# A nanobody against a Mycobacteriales N-acetyltransferase domain

The surface covered by the nanobody was a patchwork of strand, helix and loop on an N-acetyltransferase domain-containing protein from Mycobacteriales. It mixed small hydrophobic patches with exposed backbone and acidic side chains.

Target sequence: MITILDGTDFRHRDFRELLRLAGDFDDDALDRVIATELPGMSVLGHRTDGTLTGAAAFEPDSGSLEYIAVASAAQGRGTGTALVRAVREQLPGRDVSARTDDDAVDFYRRLGFTVTAAPEDPRWPGRRRYHCVLPGTARL

Starting nanobody: QVQLVESGGALVQPGGSLRLSCAASGFTGSIYQGRWYRQAPGKEREWVAGMWYGGGSTSYEDSVKGRFTISRDDARNTVYLQMNSLKPEDTAVYYCNVFVRRVYWGQGTQVTVSS

Here is the predicted structure of the unmutated complex.
């Protein structure tokens, strides 16, 4: 079930661990993202039987999907697809964009994103990066 | 249908103050998040201030910290931006958005700071 997350949810361990997974953050980076980046974003969660199983953070101005993670026990069950679909619904007629690496790029390809090479990201040096765009006219 | 009505934009001298309002109507349920953005001529729109309704935390872009304050009135479903010590570089169209069931944007209100 897709839910809207807010400041009270960001204090909980389950959300903090999902956000840590989404960006491979240490504790200082995690705290900085919550304090300085999330306020400019909107955050959706996926819950199964009350347990937070995934989360996605996107910028409503740009259509950028900045962070997405699915709990290990919930992977392979369509949670990531449900989160992307819910973000798309927040951005009617708009492109949804994401940046990713070799580990996740096939997820975006399967959803119909157009994938192109992107410059290296200083936060993750040495990793191949991709820019993924789902056009506002595409159907999921 | 959800409506956002922004107001309070005006011409003001440097050092002056303004209070912007963003009144939300036409929905059921709760507001989860309120935000202010601005767009100066020839520039991209930038985030200025944000507030999470749950937990009550606020955040500000560095150039406005200590001068601007975001707040709310839940009875009126209104988000405010109190802007003090205004500078010419604060000149912009100011936009609000709110997250209810989805994100909604206002049409913008012009703030001009000049002598």
């Amino acid at each position: 079930m897709i839910t809207i997350l807010d400041g009270t949810d960001f204090r909980h361990r389950d959300f903090r661990e999902l956000l840590r997974l989404a960006g491979d953050f240490d504790d200082d980076a995690l705290d900085r993202v919550i304090a300085t980046e999330l306020p400019g974003m909107s955050v959706l969660g996926h819950r199964t039987d009350g347990t937070l199983t995934g989360a996605a953070a996107f910028e409503p101005d740009s259509g950028s999907l900045e962070y997405i993670a699915v709990a290990s026990a919930a992977q392979g069950r369509g949670t990531g697809t449900a989160l992307v679909r819910a973000v798309r619904e927040q951005l009617p007629g708009r492109d949804v964009s994401a940046r990713t690496d070799d580990d996740a790029v096939d997820f975006y390809r399967r959803l119909g994103f157009t994938v192109t090479a992107a410059p290296e990201d200083p936060r993750w040096p040495g990793r191949r990066r991709y820019h993924c765009v789902l056009p506002g006219t595409a159907r999921l | 249908q959800v409506q956002l009505v922004e107001s309070g934009g005006a011409l003001v001298q440097p050092g002056g103050s303004l209070r912007l309002s963003c009144a939300a109507s036409g929905f059921t349920g709760s507001i989860y998040q309120g935000r202010w953005y601005r767009q100066a001529p020839g520039k991209e729109r930038e985030w200025v201030a944000g507030m999470w309704y749950g937990g009550g935390s606020t955040s500000y872009e560095d150039s406005v910290k200590g001068r601007f304050t975001i707040s709310r009135d839940d009875a009126r479903n209104t988000v405010y931006l109190q802007m003090n010590s205004l500078k010419p570089e604060d000149t912009a169209v100011y936009y609000c958005n709110v997250f209810v069931r989805r994100v909604y944007w206002g049409q913008g209100t012009q703030v001009t700071v000049s002598s």

On the target, the site ran from the strand carrying Ile4, across the Pro39 to Ser42 stretch, to Asp61 and Gln90. The binder's CDR1 and CDR2 met the first two regions, its framework reached Asp61, and CDR3 reached Gln90. Numbering is sequential along each chain, not by an antibody scheme.

Every structure and binding effect here is a model's plausible estimate, and none was measured. Each variant was compared with the baseline, the best design up to that point.

## 1. R102S

R102S was predicted to diminish binding sharply. The binder's Arg102, in CDR3, had only grazed target Gln90 and Pro92, yet with serine there the complex could not be placed reliably. Such light contact did not explain so large a loss.

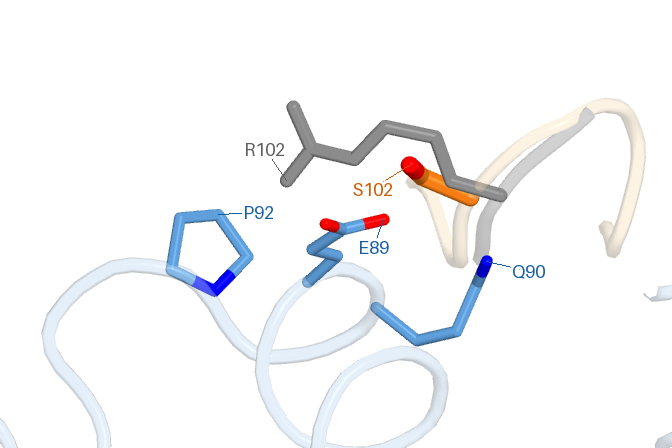
R102S beside target Glu89, Gln90 and Pro92, with the old side chain gray, the new one orange and target residues blue. Dashes in these pictures mark polar contacts in a single prediction; the text goes by what most predictions agree on, which may be fewer bonds.

## 2. S59F/F99P

With S59F/F99P, predicted affinity fell steeply. In CDR2, Ser59 had hydrogen-bonded to the backbone of target Ala35, while Phe99 in CDR3 had rested against target Ile4, Ser42, Leu44 and Gln90. Phenylalanine lacks serine's hydroxyl and proline constrains the backbone, so either swap could explain why no dependable pose emerged.

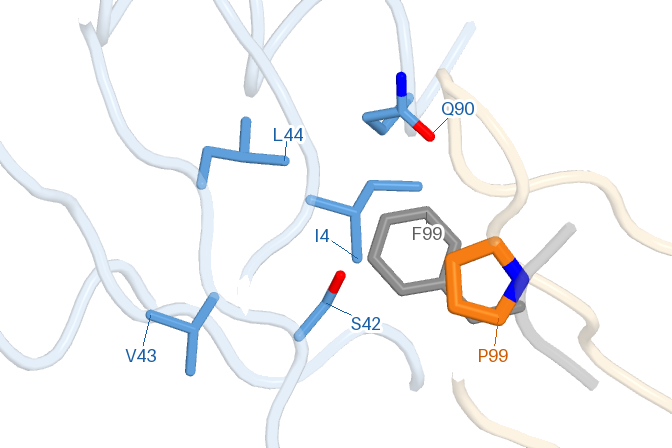
F99P with target Ile4, Ser42, Leu44 and Gln90.

## 3. Y32F/G54T

Predicted binding was greatly reduced by Y32F/G54T. Tyr32 in CDR1 had lain against target Ile4, and Gly54 in CDR2 had shared a backbone hydrogen bond with target Gly7. Losing a hydroxyl and adding a branched side chain left the docking uncertain, with no way to separate the two effects.

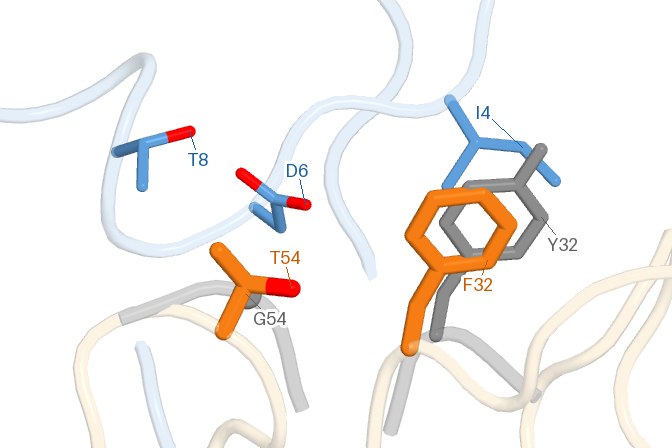
G54T and Y32F near target Ile4, Asp6 and Thr8.

## 4. Y32A/R102K

Y32A/R102K was predicted to be very damaging. Alanine removed the ring that had covered target Ile4, while lysine kept the positive charge near target Gln90. The model found no convincing arrangement, so preserving that charge was not enough in this pairing.

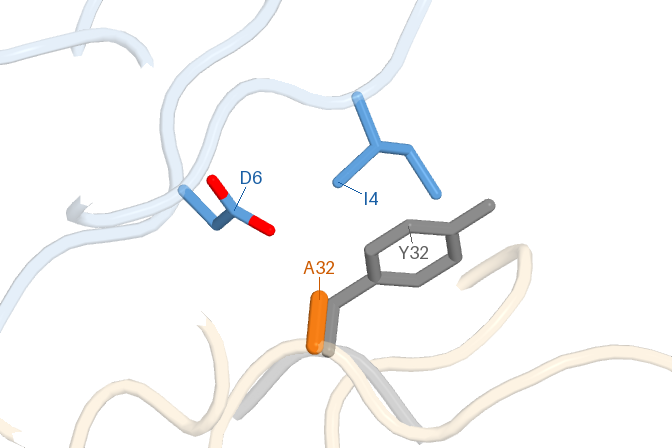
Y32A near target Ile4 and Asp6.

## 5. Y32F/R35F

Predicted affinity dropped heavily with Y32F/R35F. The binder's Arg35 had touched target Gly40 and hydrogen-bonded to Ser42 and the Met41 backbone, bonds a phenyl ring cannot make. That was a plausible reason for the unresolved pose, although Tyr32 also lost its hydroxyl.

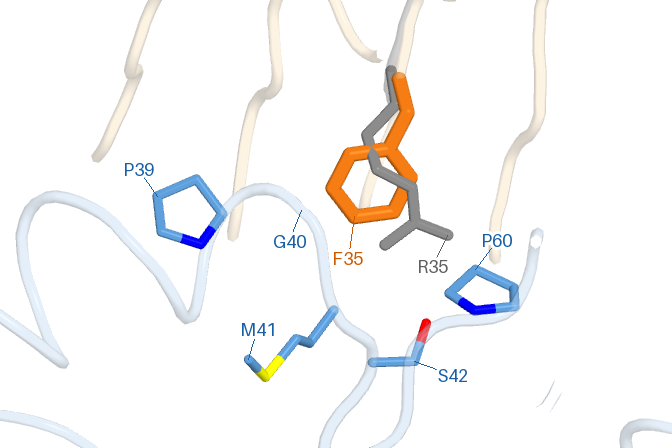
R35F, laid onto the baseline pose, with target Gly40, Met41 and Ser42.

## 6. G54Y/R102I

G54Y/R102I left predicted binding much weaker. It put a bulky ring where the binder's backbone had met target Gly7, and a branched hydrophobic residue near target Gln90. Without a trustworthy pose, neither swap could be singled out.

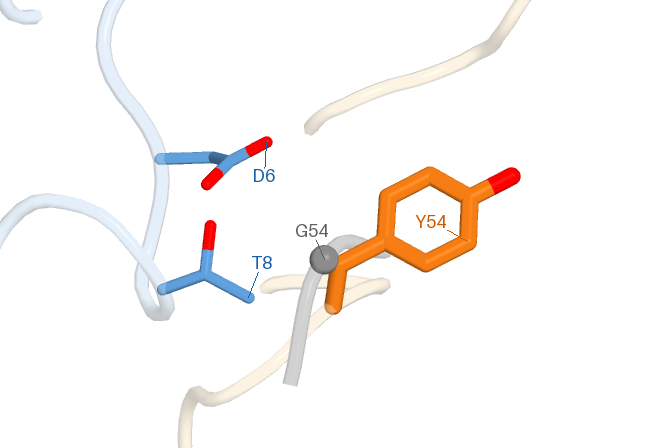
G54Y beside target Asp6 and Thr8.

## 7. G54D/G55K/S59N

The triple swap G54D/G55K/S59N was predicted to diminish binding severely, and the placement became unreliable. All three sat in CDR2, where Gly54 had bonded to target Gly7, Gly55 had brushed Thr8 and Arg11, and Ser59 had bonded to Ala35. The new charges may have been mismatched, with aspartate near target Asp6 and lysine near target Arg11.

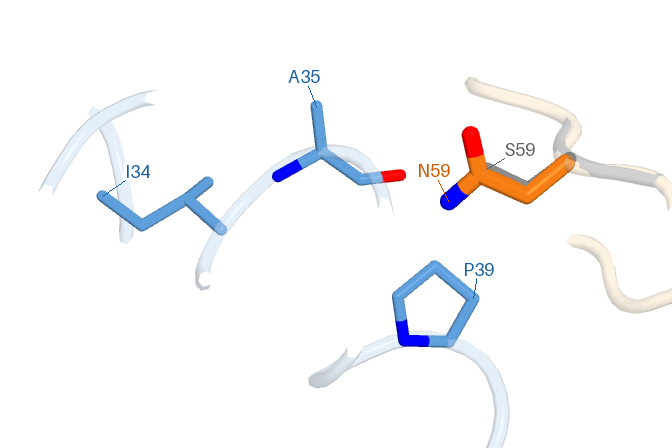
S59N, laid onto the baseline pose, with target Ile34, Ala35 and Pro39.

## 8. G34A

Predicted binding was reduced by G34A. Neither glycine nor alanine at this CDR1 position made steady contact with the target, but the binder's Ser59 lost its hydrogen bond to the target Ala35 backbone. The added methyl perhaps acted indirectly, by shifting the binder's own packing.

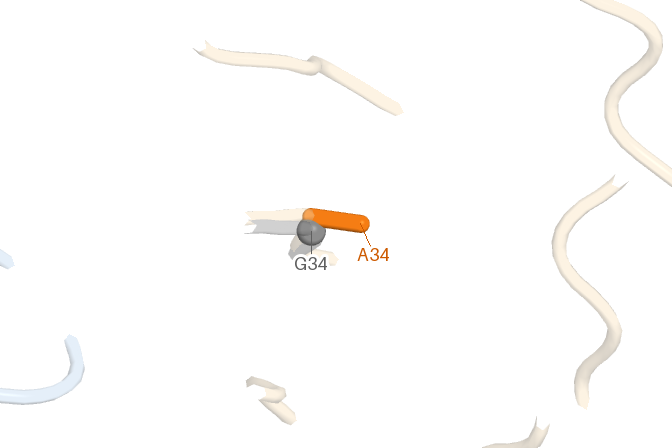
G34A, with no target residue close enough to be drawn.

## 9. R101L

R101L was predicted to be strongly damaging. Arg101 in CDR3 had hydrogen-bonded to target Gln90 through its backbone, which leucine could in principle also do, yet no credible pose remained. The contacts did not explain this, though a hydrophobic side chain may have suited the loop poorly.

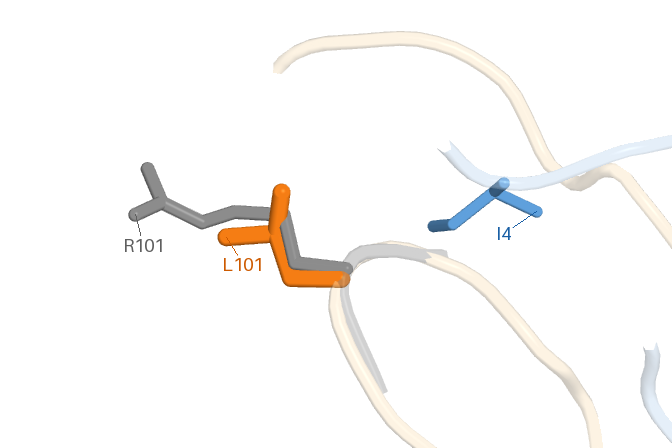
R101L near target Ile4.

## 10. Y32T/G54I/R102K

For Y32T/G54I/R102K, predicted affinity fell a long way. Threonine replaced the ring on target Ile4, isoleucine added bulk by target Gly7, and lysine replaced the arginine near target Gln90. The docking was too uncertain to apportion the loss.

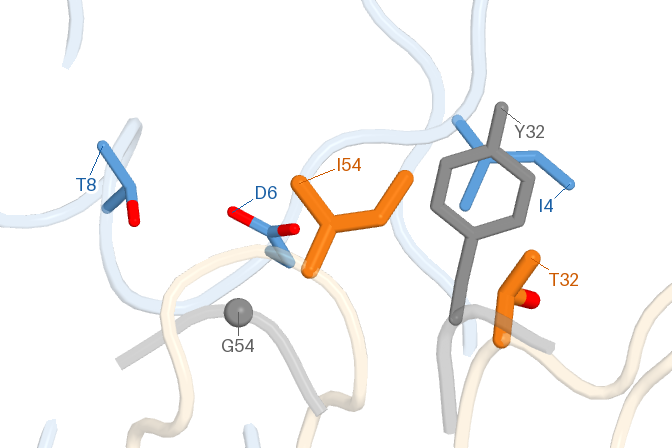
G54I and Y32T with target Ile4, Asp6 and Thr8.

## 11. Y32V/Q33F/G54E

Y32V/Q33F/G54E greatly reduced predicted binding and gave no settled pose. The binder's Gln33 had hydrogen-bonded to target Ser42 and the backbone of Pro39 and Met41, which phenylalanine's side chain could not do. Glutamate also brought negative charge toward target Asp6 and Asp9, and valine offered Ile4 less surface, so several causes were possible.

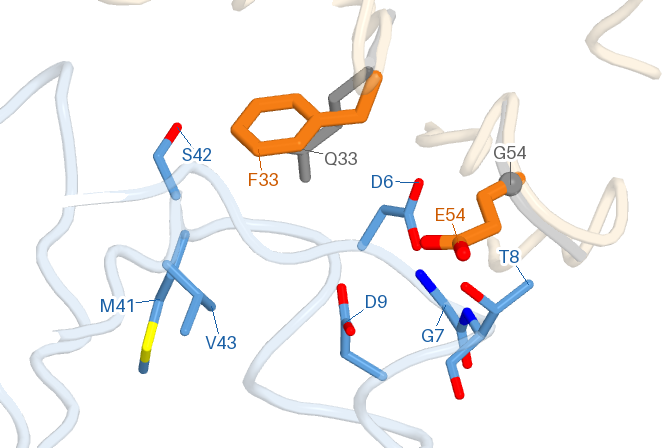
G54E and Q33F, laid onto the baseline pose, with target Asp6, Asp9, Met41 and Ser42.

## 12. F99P/R101S

A large fall in predicted affinity followed F99P/R101S. The swaps removed the ring lying between target Ile4 and Gln90 and shortened a residue whose backbone had bonded to Gln90. Proline may have distorted CDR3, since both variants carrying it lacked a reliable pose, but it was never tested alone.

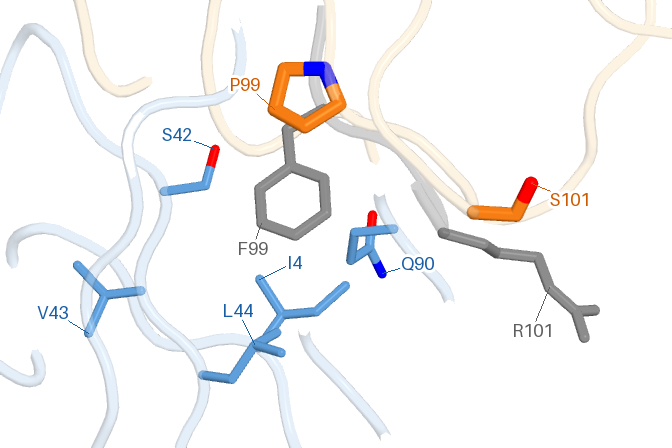
F99P and R101S, laid onto the baseline pose, with target Ile4, Ser42 and Gln90.

## 13. G54R/F99Q/R101D

G54R/F99Q/R101D was predicted to boost binding, and it became the baseline. Arg54 gave up glycine's backbone bond to target Gly7 but lay against Asp6 and Thr8 and formed salt bridges with Asp6 and Asp9. Gln99 still touched target Ile4, lost Leu44, and now hydrogen-bonded to Ser42 and Gln90. Asp101 kept the backbone bond to Gln90.

Elsewhere, the binder's Val103 gained contact with target Phe58, and Trp52 lost Leu38. A positive charge beside acidic residues and an amide between polar ones both made chemical sense, but no swap could take the credit alone.

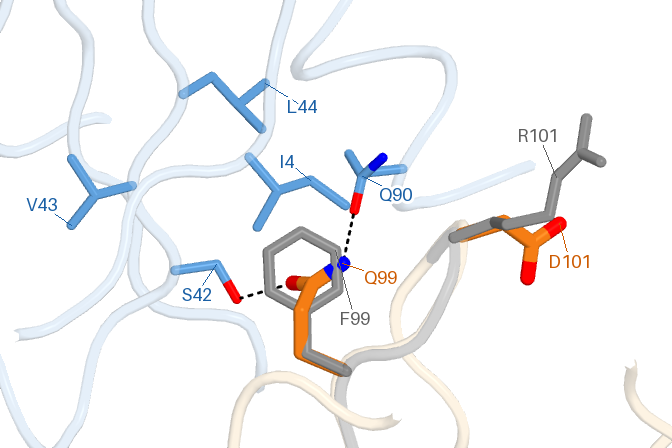
F99Q and R101D with target Ile4, Ser42, Leu44 and Gln90.

## 14. S30D/Y32N

Predicted binding was improved by S30D/Y32N, and both CDR1 swaps were carried forward. Asn32 stayed against target Ile4 and added a hydrogen bond to the Leu5 backbone, suggesting that a small amide suited this strand. Position 30 made no steady contact before or after, though an indirect contribution remained possible.

The binder's Arg54 lost its Thr8 contact and Asp9 salt bridge but gained the backbone bond to target Gly7, while Gly55 bonded through its backbone to target Arg11.

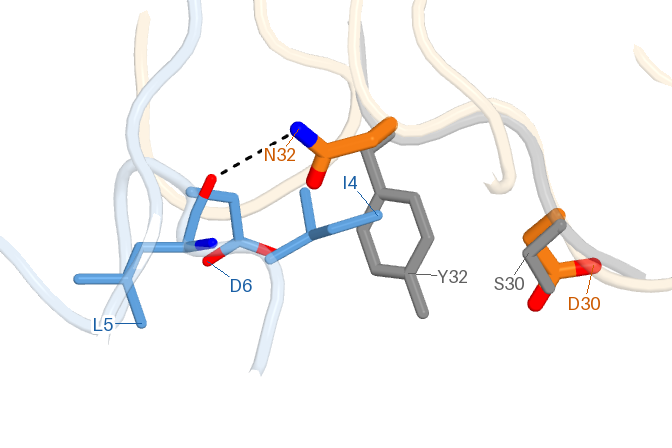
Y32N and S30D near target Ile4, Leu5 and Asp6.

## 15. R102Y

With R102Y, predicted affinity rose, giving a new baseline. Tyrosine rested on target Gln90, as arginine had by then, and the contact changes lay elsewhere. The binder's Trp52 reached target Val43, Arg54 gained a backbone bond with Thr8, and Ser57 bonded to the Ala35 backbone. Meanwhile Asn32 came away from Ile4, Trp47 from Pro39, and Gly55 from Arg11.

The ring may have seated the binder a little differently. Positive charge at 102 appeared dispensable on this background, and the earlier loss with serine might have reflected its small size.

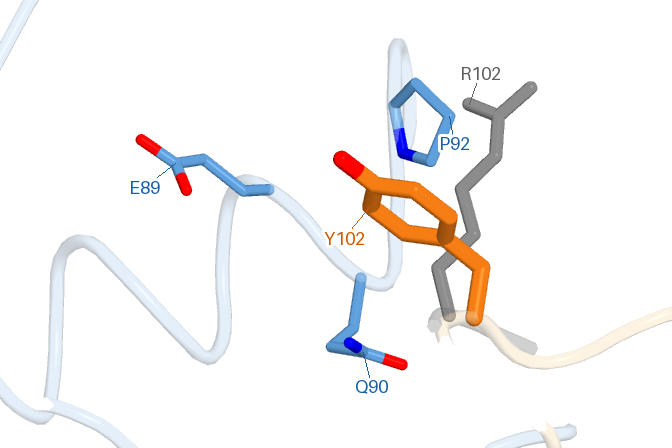
R102Y beside target Glu89, Gln90 and Pro92.

## 16. W52M/G56Y

W52M/G56Y was predicted to diminish binding substantially and was not kept. Trp52 in CDR2 had spanned target Asp6, Phe10, Leu38, Pro39 and Val43, whereas methionine reached only Asp6 and Phe10. Gly56 had skimmed target Gly7, and tyrosine merely skimmed Arg11.

The binder's Asn32 and Arg54 gained packing on Ile4 and Asp6 but lost their bonds to the Leu5 and Thr8 backbone, and Arg35 left Gly40. Poorer filling of the hydrophobic patch was the likeliest cause, though the swaps were not separated.

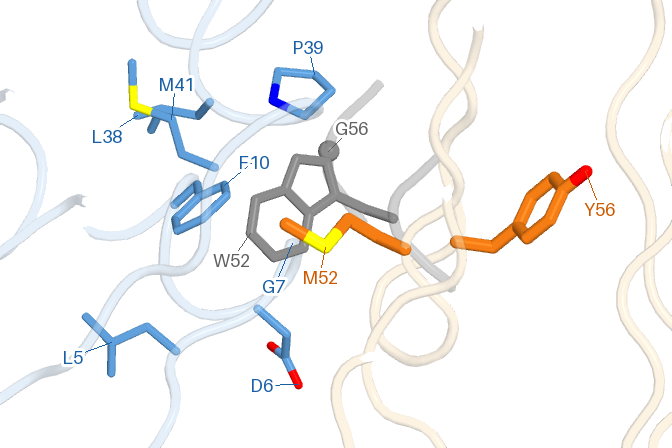
W52M and G56Y with target Asp6, Phe10, Leu38 and Pro39.

## 17. Q33V

Q33V lowered predicted affinity drastically and left the pose undetermined. Valine is shorter than glutamine and has no amide to bond with the backbone of target Pro39 and Met41. This lone swap, in keeping with the variant carrying Q33F, suggested that those bonds anchored CDR1.

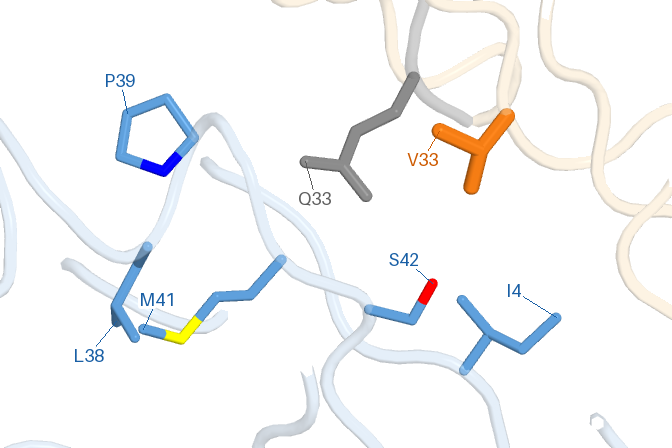
Q33V with target Pro39, Met41 and Ser42.

## The best design and what the target favored

Variant 15 was the best overall, carrying S30D/Y32N/G54R/F99Q/R101D/R102Y. Its predicted binding was far better than that of the starting nanobody, and its interface was modelled with confidence.

Final sequence: QVQLVESGGALVQPGGSLRLSCAASGFTGDINQGRWYRQAPGKEREWVAGMWYRGGSTSYEDSVKGRFTISRDDARNTVYLQMNSLKPEDTAVYYCNVQVDYVYWGQGTQVTVSS

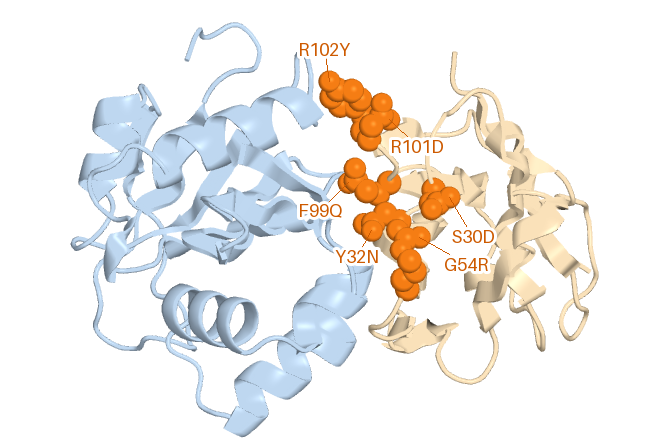
The whole final complex, with the target pale blue, the binder pale orange and side chains that differ from the start as orange spheres.

The predictions favored polar side chains that could reach the target's exposed backbone: Gln33 and Arg35 along Pro39 to Ser42, Asn32 at Leu5, and Ser57 and Ser59 at Ala35 and Thr36. They also favored a broad aromatic, Trp52, over target Phe10, Leu38, Pro39 and Val43, with Arg54 beside the acidic Asp6. The framework's Tyr37, Arg45 and Trp105 met target Asp61 but were never varied.

In CDR3, the preferred arrangement had Gln99 bridging target Ser42 and Gln90, the backbone of Asp101 and Val103 bonding to Gln90, and Tyr102 resting against it.

The single swaps argued against valine at binder position 33, alanine at 34, leucine at 101 and serine at 102. Less certainly, because they came in combinations, the predictions also discouraged phenylalanine at 33, 35 or 59, a slimmer residue at 52, acidic or hydrophobic residues at 54, and proline at 99.